# Mutating a minibinder against ATP synthase subunit delta

The target is ATP synthase subunit delta from a Marinimicrobia bacterium.

Target sequence: MKLDQKAKNYAEALYNVSAKSESEIAVMESLVSICNAIRSNAEFRSFLLSKRITSEQKASATKEAFQESCHPVLSEFMALFEKINFVKILPLIAKYFAQMLANKKDIVNVSADVTSEISDTRKSEIKTLLDQSLGKNSEITFNIVPELIGGIRLRVDNQLVDASISNHLKNMRQELLDA

Starting binder: MSDEELQEYIDILFKRYKKGGSKALDLMVQVVKADMDDEDFQRFINMIKDNIEKTDDPEKKKFLKEALKKLESLQ

The predicted pose of the binder on its target:
Amino acid sequence: MKLDQKAKNYAEALYNVSAKSESEIAVMESLVSICNAIRSNAEFRSFLLSKRITSEQKASATKEAFQESCHPVLSEFMALFEKINFVKILPLIAKYFAQMLANKKDIVNVSADVTSEISDTRKSEIKTLLDQSLGKNSEITFNIVPELIGGIRLRVDNQLVDASISNHLKNMRQELLDA
Amino acid sequence: MSDEELQEYIDILFKRYKKGGSKALDLMVQVVKADMDDEDFQRFINMIKDNIEKTDDPEKKKFLKEALKKLESLQ
């Protein structure tokens, strides 16, 4: 597996854990602080590159040096590896983590009520049409509402979404029913 | 990954479990999933099951059982 793909996978792992504890921003700030030190401090780079120092020792010393600027999740992550080049991989992880954080802010949460269960293929078709129409990435929750008039009802579950997006979804209902 | 690399991974995770307890386990299983393709992930799960049967250490057995539960939830 190439270093870039490995960094993307690790960033996803960190993001998933951080999101469960609502610490994504704190972990991102820790990544930024550590990456800034990687860029600016030759002694820190030499420390991270040393083959005589275990990853557990590197994690512990980093946590001690940065204290509150190194979130515990990040120090535990660093301690899990053997023979990894933190100087190379941590900036890539920070890049992908930042992208994941930005992408989650652009996701529209949609509730889709349907009269009966639909196939995974039909679910994917609805997502594609919805994403194209909204110009955004959607996360759709499908609910079965047998008494529903009209076959499908779309609602936005993000409380910060304005009325224009909600009205757009109502207009899409007719297009989805005609398909 | 070789069987030796997978066993070494288990040993590293147990060492971290002893320091961080159950709360560190969520990160550990996510990193395992990130490191492995589907085939190696299943081999890792099977190796943990084998270690549970062969291990006499109660703390290691507890770790292995907790890890197994969380890993299987990621399949």

All structures and binding effects here are computed, not measured.

## Q30S and A34S

What do Q30S and A34S do to affinity for the target? They reduce predicted affinity sharply.

In the starting design, our incumbent, helix 2 rests Gln30 against the target's Ala13 and Val17, with a hydrogen bond to Asn16. Binder Ala34 lies against the target's Asn9 and Tyr10. The mutant cannot be placed confidently, but serine plausibly offers too little reach at 30 and too much polarity at 34.

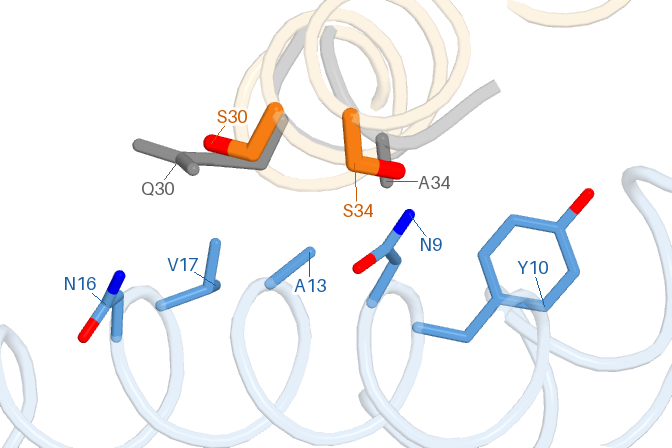
Q30S and A34S by target Asn9, Tyr10, Ala13, Asn16 and Val17, with old side chains gray, new ones orange and target residues blue. Only one of the repeated predictions is pictured each time, with dashes for its possible hydrogen bonds; the text follows the consensus of the predictions, so the two can differ.

## K19R and M28W

How should the K19R, M28W mutant rank against the incumbent? Below it in predicted binding.

Binder Lys19, in helix 1, forms a salt bridge with target Glu56, while Met28, in helix 2, leans on target Leu80. Arginine preserves the charge, whereas tryptophan adds bulk that may not fit. With no reliable pose, neither mutation can be singled out.

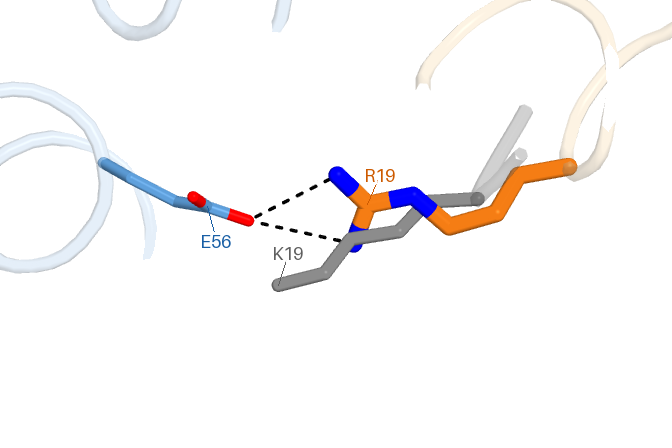
K19R beside target Glu56.

## L13R and Q30Y

How does the L13R, Q30Y mutant fare against the incumbent? It is predicted to bind far worse.

Binder Leu13, in helix 1, has no steady target contact, so the contacts say little about arginine there. A rigid tyrosine may not reproduce Gln30's fit against the target's Ala13, Asn16 and Val17, though the mutant's placement is uncertain.

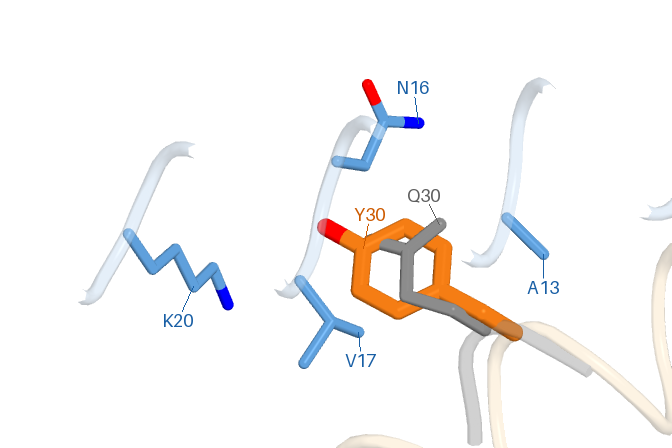
Q30Y among target Ala13, Asn16, Val17 and Lys20.

## R16M and D26E

Is the R16M, D26E mutant a worse binder than the incumbent? Yes, far worse in the prediction.

Binder Arg16, in helix 1, pairs with the target's Glu56 and Glu76 and lies along Ala79 and Leu80. Methionine cannot form those salt bridges, a likely cost. Binder Asp26, in helix 2, only grazes target Val17, and glutamate keeps its charge. No dependable pose emerges to check this reading.

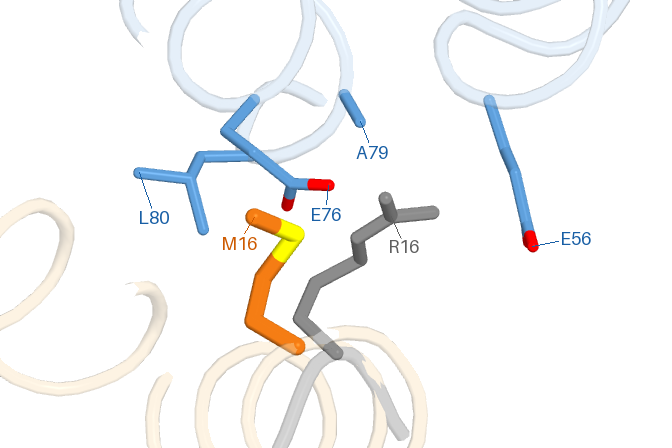
R16M, laid onto the earlier design's pose, near target Glu56, Glu76, Ala79 and Leu80.

## R16H, L27F and D35I

Are R16H, L27F and D35I together a gain, a loss or a wash? A large predicted loss.

Histidine is shorter than binder Arg16 and usually neutral. In helix 2, Leu27 nestles among the target's Val17, Glu76, Phe77 and Leu80, where phenylalanine may be too big. Isoleucine cannot make binder Asp35's hydrogen bond to target Tyr10. Any of these could matter, and the mutant's pose is unresolved.

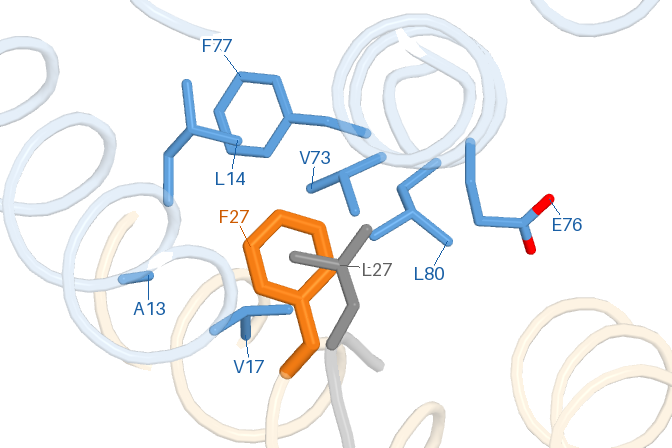
L27F among target Leu14, Val17, Glu76, Phe77 and Leu80.

## D26N, L27I and A34M

What happens to binding when the binder carries D26N, L27I and A34M? It is predicted to deteriorate greatly.

The mutant has no trustworthy pose. Asparagine removes a charge at the peripheral binder position 26. Isoleucine branches closer to the backbone than Leu27 and may fit its hydrophobic site poorly. Methionine may crowd position 34, where the binder is close enough to target Asn9 for a backbone hydrogen bond.

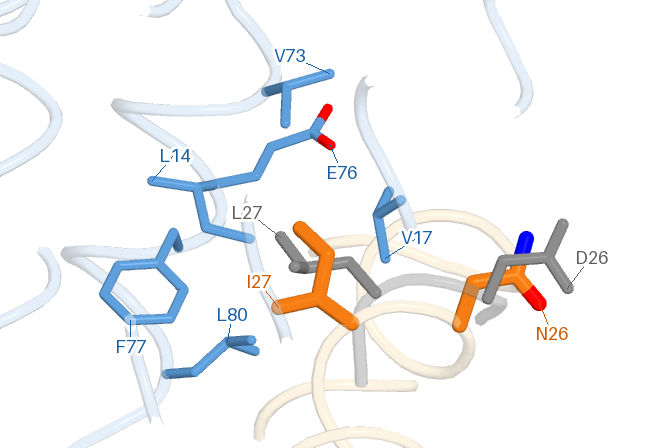
L27I and D26N near target Val17, Glu76, Phe77 and Leu80.

## L27F and A34Q

What do L27F and A34Q do to affinity? They lower it steeply in the prediction.

Both enlarge binder side chains that already sit against the target: Leu27 by Val17 and Phe77, and Ala34 by Asn9 and Tyr10. Crowding could push helix 2 away, although the model settles on no clear arrangement.

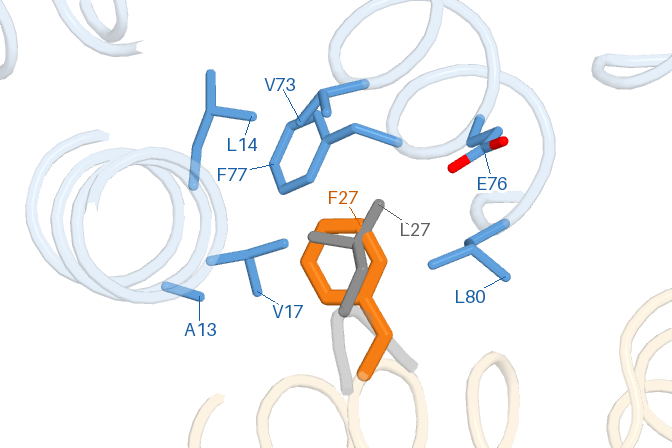
L27F facing target Ala13, Val17, Val73, Phe77 and Leu80.

## L27E, Q30D and A34L

Where does the L27E, Q30D, A34L mutant rank against the incumbent? Far below it in computed binding.

Two acids replace binder residues that cover nonpolar target surface, including Val17, and Glu27 would also approach target Glu76. Burying charge and repelling a neighbor are plausible penalties, as is leucine's bulk at 34. The pose is too uncertain to tell.

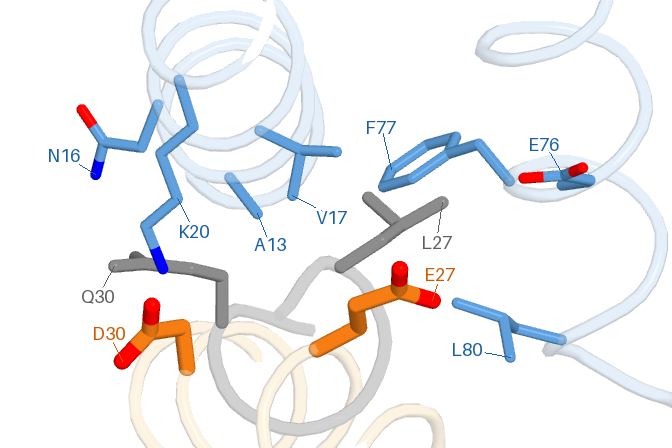
L27E and Q30D near target Ala13, Asn16, Val17, Glu76 and Phe77.

## M28A and D50K

How does the M28A, D50K mutant compare with the incumbent? It is predicted to bind far better, and becomes the new incumbent.

Binder Ala28 only brushes target Leu80, where methionine packed, and Leu27 loses its contact with that residue. However, the binder's Tyr9 and Ile12 now reach target Phe81, and its Val31 reaches target Tyr10. A smaller side chain may let the helices settle differently. Binder position 50, in helix 3, makes no steady target contact before or after, but its charge reversal could contribute indirectly.

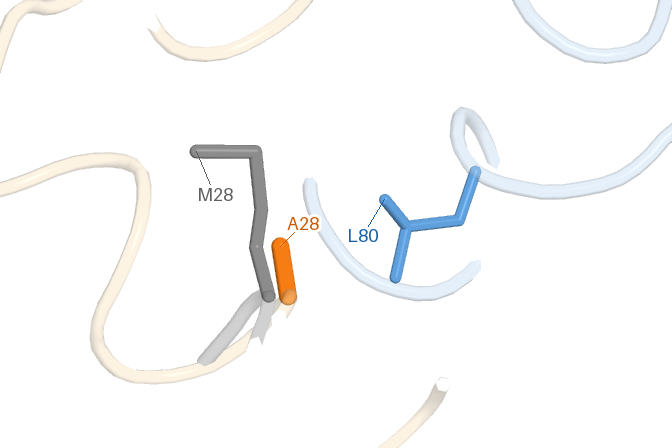
M28A beside target Leu80.

## L27I and A34F

Does the L27I, A34F mutant bind worse than the new incumbent? Yes, much worse according to the prediction.

Binder Leu27 now contacts the target's Leu14, Val17, Val73, Glu76 and Phe77, a site that may be sensitive even to an isomer's shape. Phenylalanine at 34 would need considerable room against the target's Asn9 and Tyr10. Neither idea can be confirmed, since the mutant finds no convincing pose.

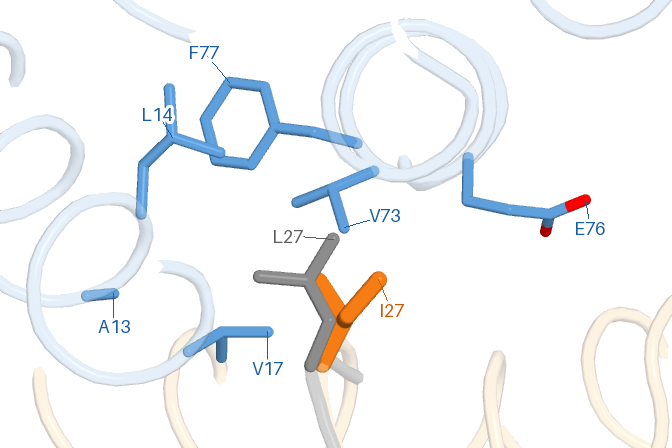
L27I among target Leu14, Val17, Val73, Glu76 and Phe77.

## I12K, K19L and A28M

Do I12K, K19L and A28M add up to a gain, a loss or a wash? A heavy predicted loss.

Binder Ile12 packs against target Phe81, whereas lysine merely skims target Glu82. Leu19 gives up the salt bridge to target Glu56, and the restored Met28 hardly meets target Leu80. Binder Tyr9 also leaves Phe81, and binder Lys15 loses its own bridge to Glu56. Helix 1 seems to lose its grip, which new helix 2 contacts with the target's Leu80 and Asn16 apparently cannot offset.

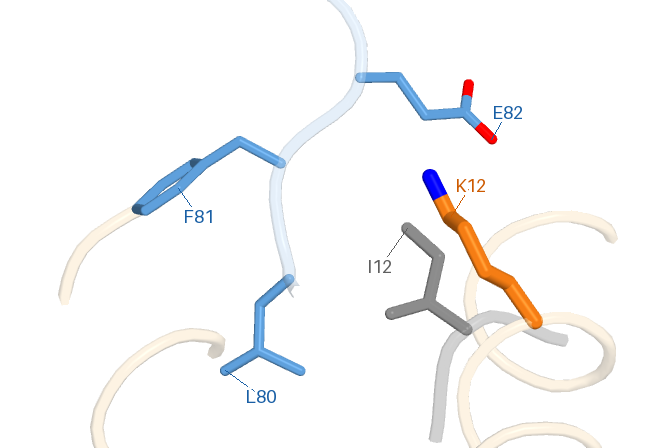
I12K near target Leu80, Phe81 and Glu82.

## E8R, G20A and D35M

What happens to binding with E8R, G20A and D35M? It is predicted to improve, and this mutant takes over as the incumbent.

In helix 1, binder Glu8 has no steady partner, but arginine forms a salt bridge with Glu82 in a target loop. Binder Tyr9 gains a hydrogen bond to that residue's backbone. Binder Met35 gives up aspartate's hydrogen bond to target Tyr10 but still lies against Tyr10 and Phe81, aromatic rings that should suit a nonpolar chain. Binder Ala20, like glycine, makes no steady contact but may stabilize the helix.

These changes appear jointly to outweigh some lost packing, including binder Ile12 on Phe81, and the approach of binder Glu5 to the like-charged Glu82.

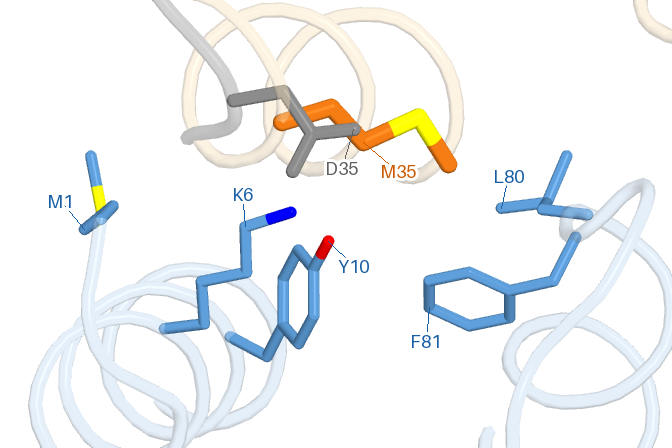
D35M near target Lys6, Tyr10, Leu80 and Phe81.

## K15A and R16H

What do K15A and R16H do to affinity? They reduce it in the prediction.

Binder Lys15 pairs with target Glu56, and Arg16 with both Glu56 and Glu76. Ala15 has no lasting contact. His16 hydrogen-bonds to the backbone of target Ala79 and packs against Ala79 and Leu80, but this probably cannot replace the lost charge pairing. Binder Tyr9 also slips off target Phe81.

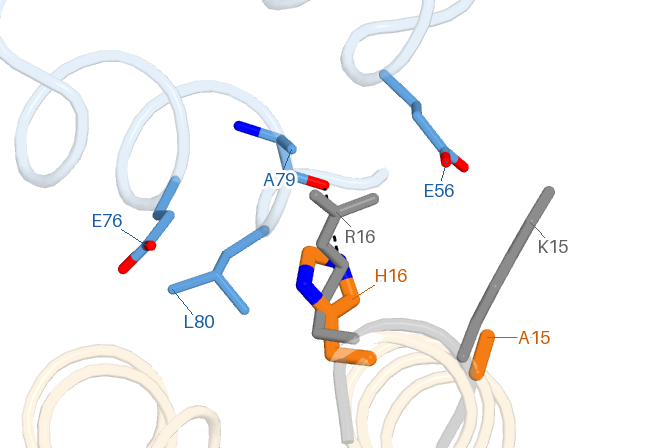
R16H and K15A near target Glu56, Glu76, Ala79 and Leu80.

## D26S and V31A

How should the D26S, V31A mutant rank against the incumbent? Far below it in predicted binding.

Binder Val31 sits against the target's Phe77, Leu80 and Phe81, and alanine would probably leave a gap in this hydrophobic cluster. Binder Asp26 only just reaches target Val17, making serine the less obvious suspect. The mutant's placement remains in doubt.

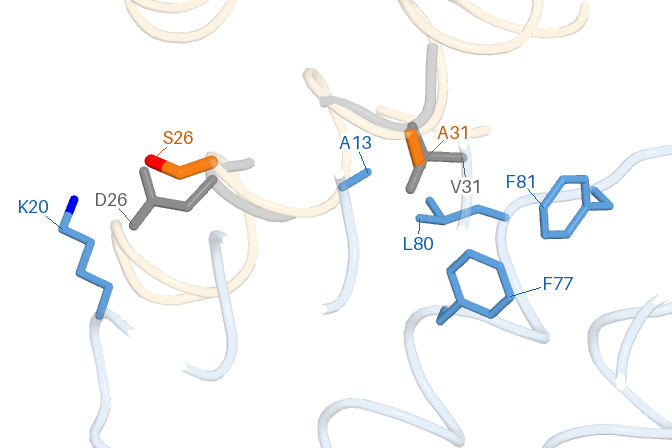
V31A and D26S, laid onto the earlier design's pose, near target Lys20, Phe77, Leu80 and Phe81.

## D26Y and L27F

How does the D26Y, L27F mutant fare against the incumbent? Its computed binding is far worse.

Two aromatic rings arrive side by side in helix 2, one at the rim near target Val17 and one in the site Leu27 fills. No firm pose results. Every mutant with Phe27 has done badly, consistent with overpacking, though each carries other mutations.

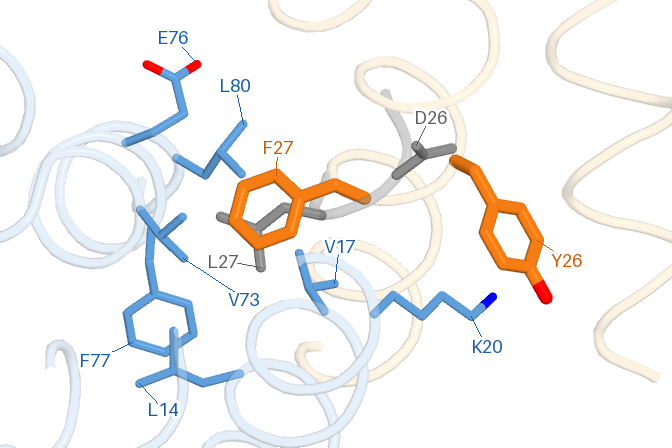
L27F and D26Y near target Val17, Lys20, Glu76, Phe77 and Leu80.

## L13H and S22P

Is the L13H, S22P mutant a worse binder than the incumbent? No, it is predicted to be better, and it replaces the incumbent.

Binder Leu13 makes only glancing contact with target Leu80. Histidine packs against it and hydrogen-bonds to its backbone, which leucine's side chain cannot do. Binder position 22 stays off the target, but proline may steady the start of helix 2. Binder Arg16 gains packing against the target's Glu76 and Leu80, and binder Ala24 against Glu76. Either mutation could be contributing.

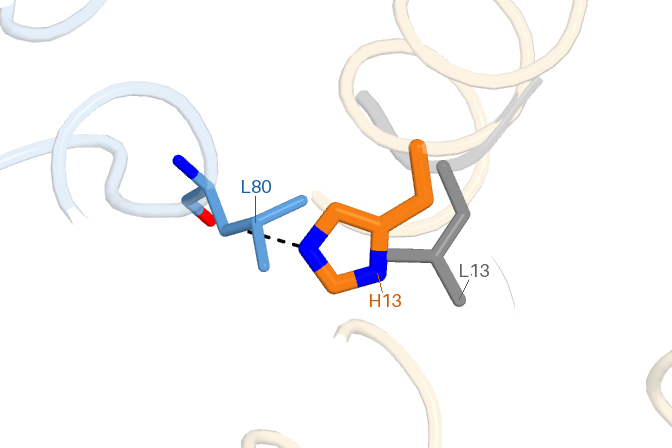
L13H beside target Leu80.

## The final design

The best design carries E8R, L13H, G20A, S22P, M28A, D35M and D50K. It has a confidently modelled interface and far better predicted binding than the start.

Final binder: MSDEELQRYIDIHFKRYKKAGPKALDLAVQVVKAMMDDEDFQRFINMIKKNIEKTDDPEKKKFLKEALKKLESLQ

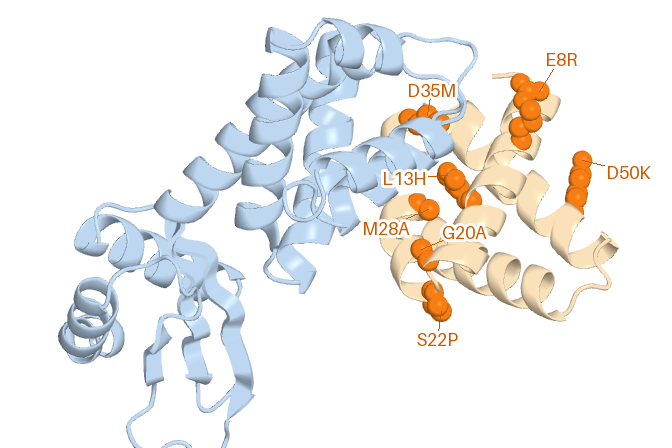
The final complex, with the target pale blue, the binder pale orange and side chains that differ from the start as orange spheres.

## What this target wants from a binder

Mutations always came in groups, so preferences at single positions are inferences.

On binder helix 2, the predictions favor Leu27 and Val31 against the hydrophobic patch around the target's Phe77 and Leu80, with Gln30 over Ala13 and Val17. They favor small alanines at binder positions 28 and 34, and accommodate methionine at 35 against the target's Tyr10 and Phe81.

On helix 1, they favor long, positive side chains: Lys15, Arg16 and Lys19 for the target's Glu56 and Glu76, and Arg8 for Glu82. Binder Tyr9 and His13 add packing and hydrogen bonds to the target's backbone, while Ile12 supplies nonpolar contact with Leu80.

The predictions argue against removing those positive charges, shrinking Val31, enlarging position 28, or replacing Gln30 or Ala34. Leu27 looks especially worth keeping: every mutant with a larger, differently branched or acidic residue there is predicted to bind far worse.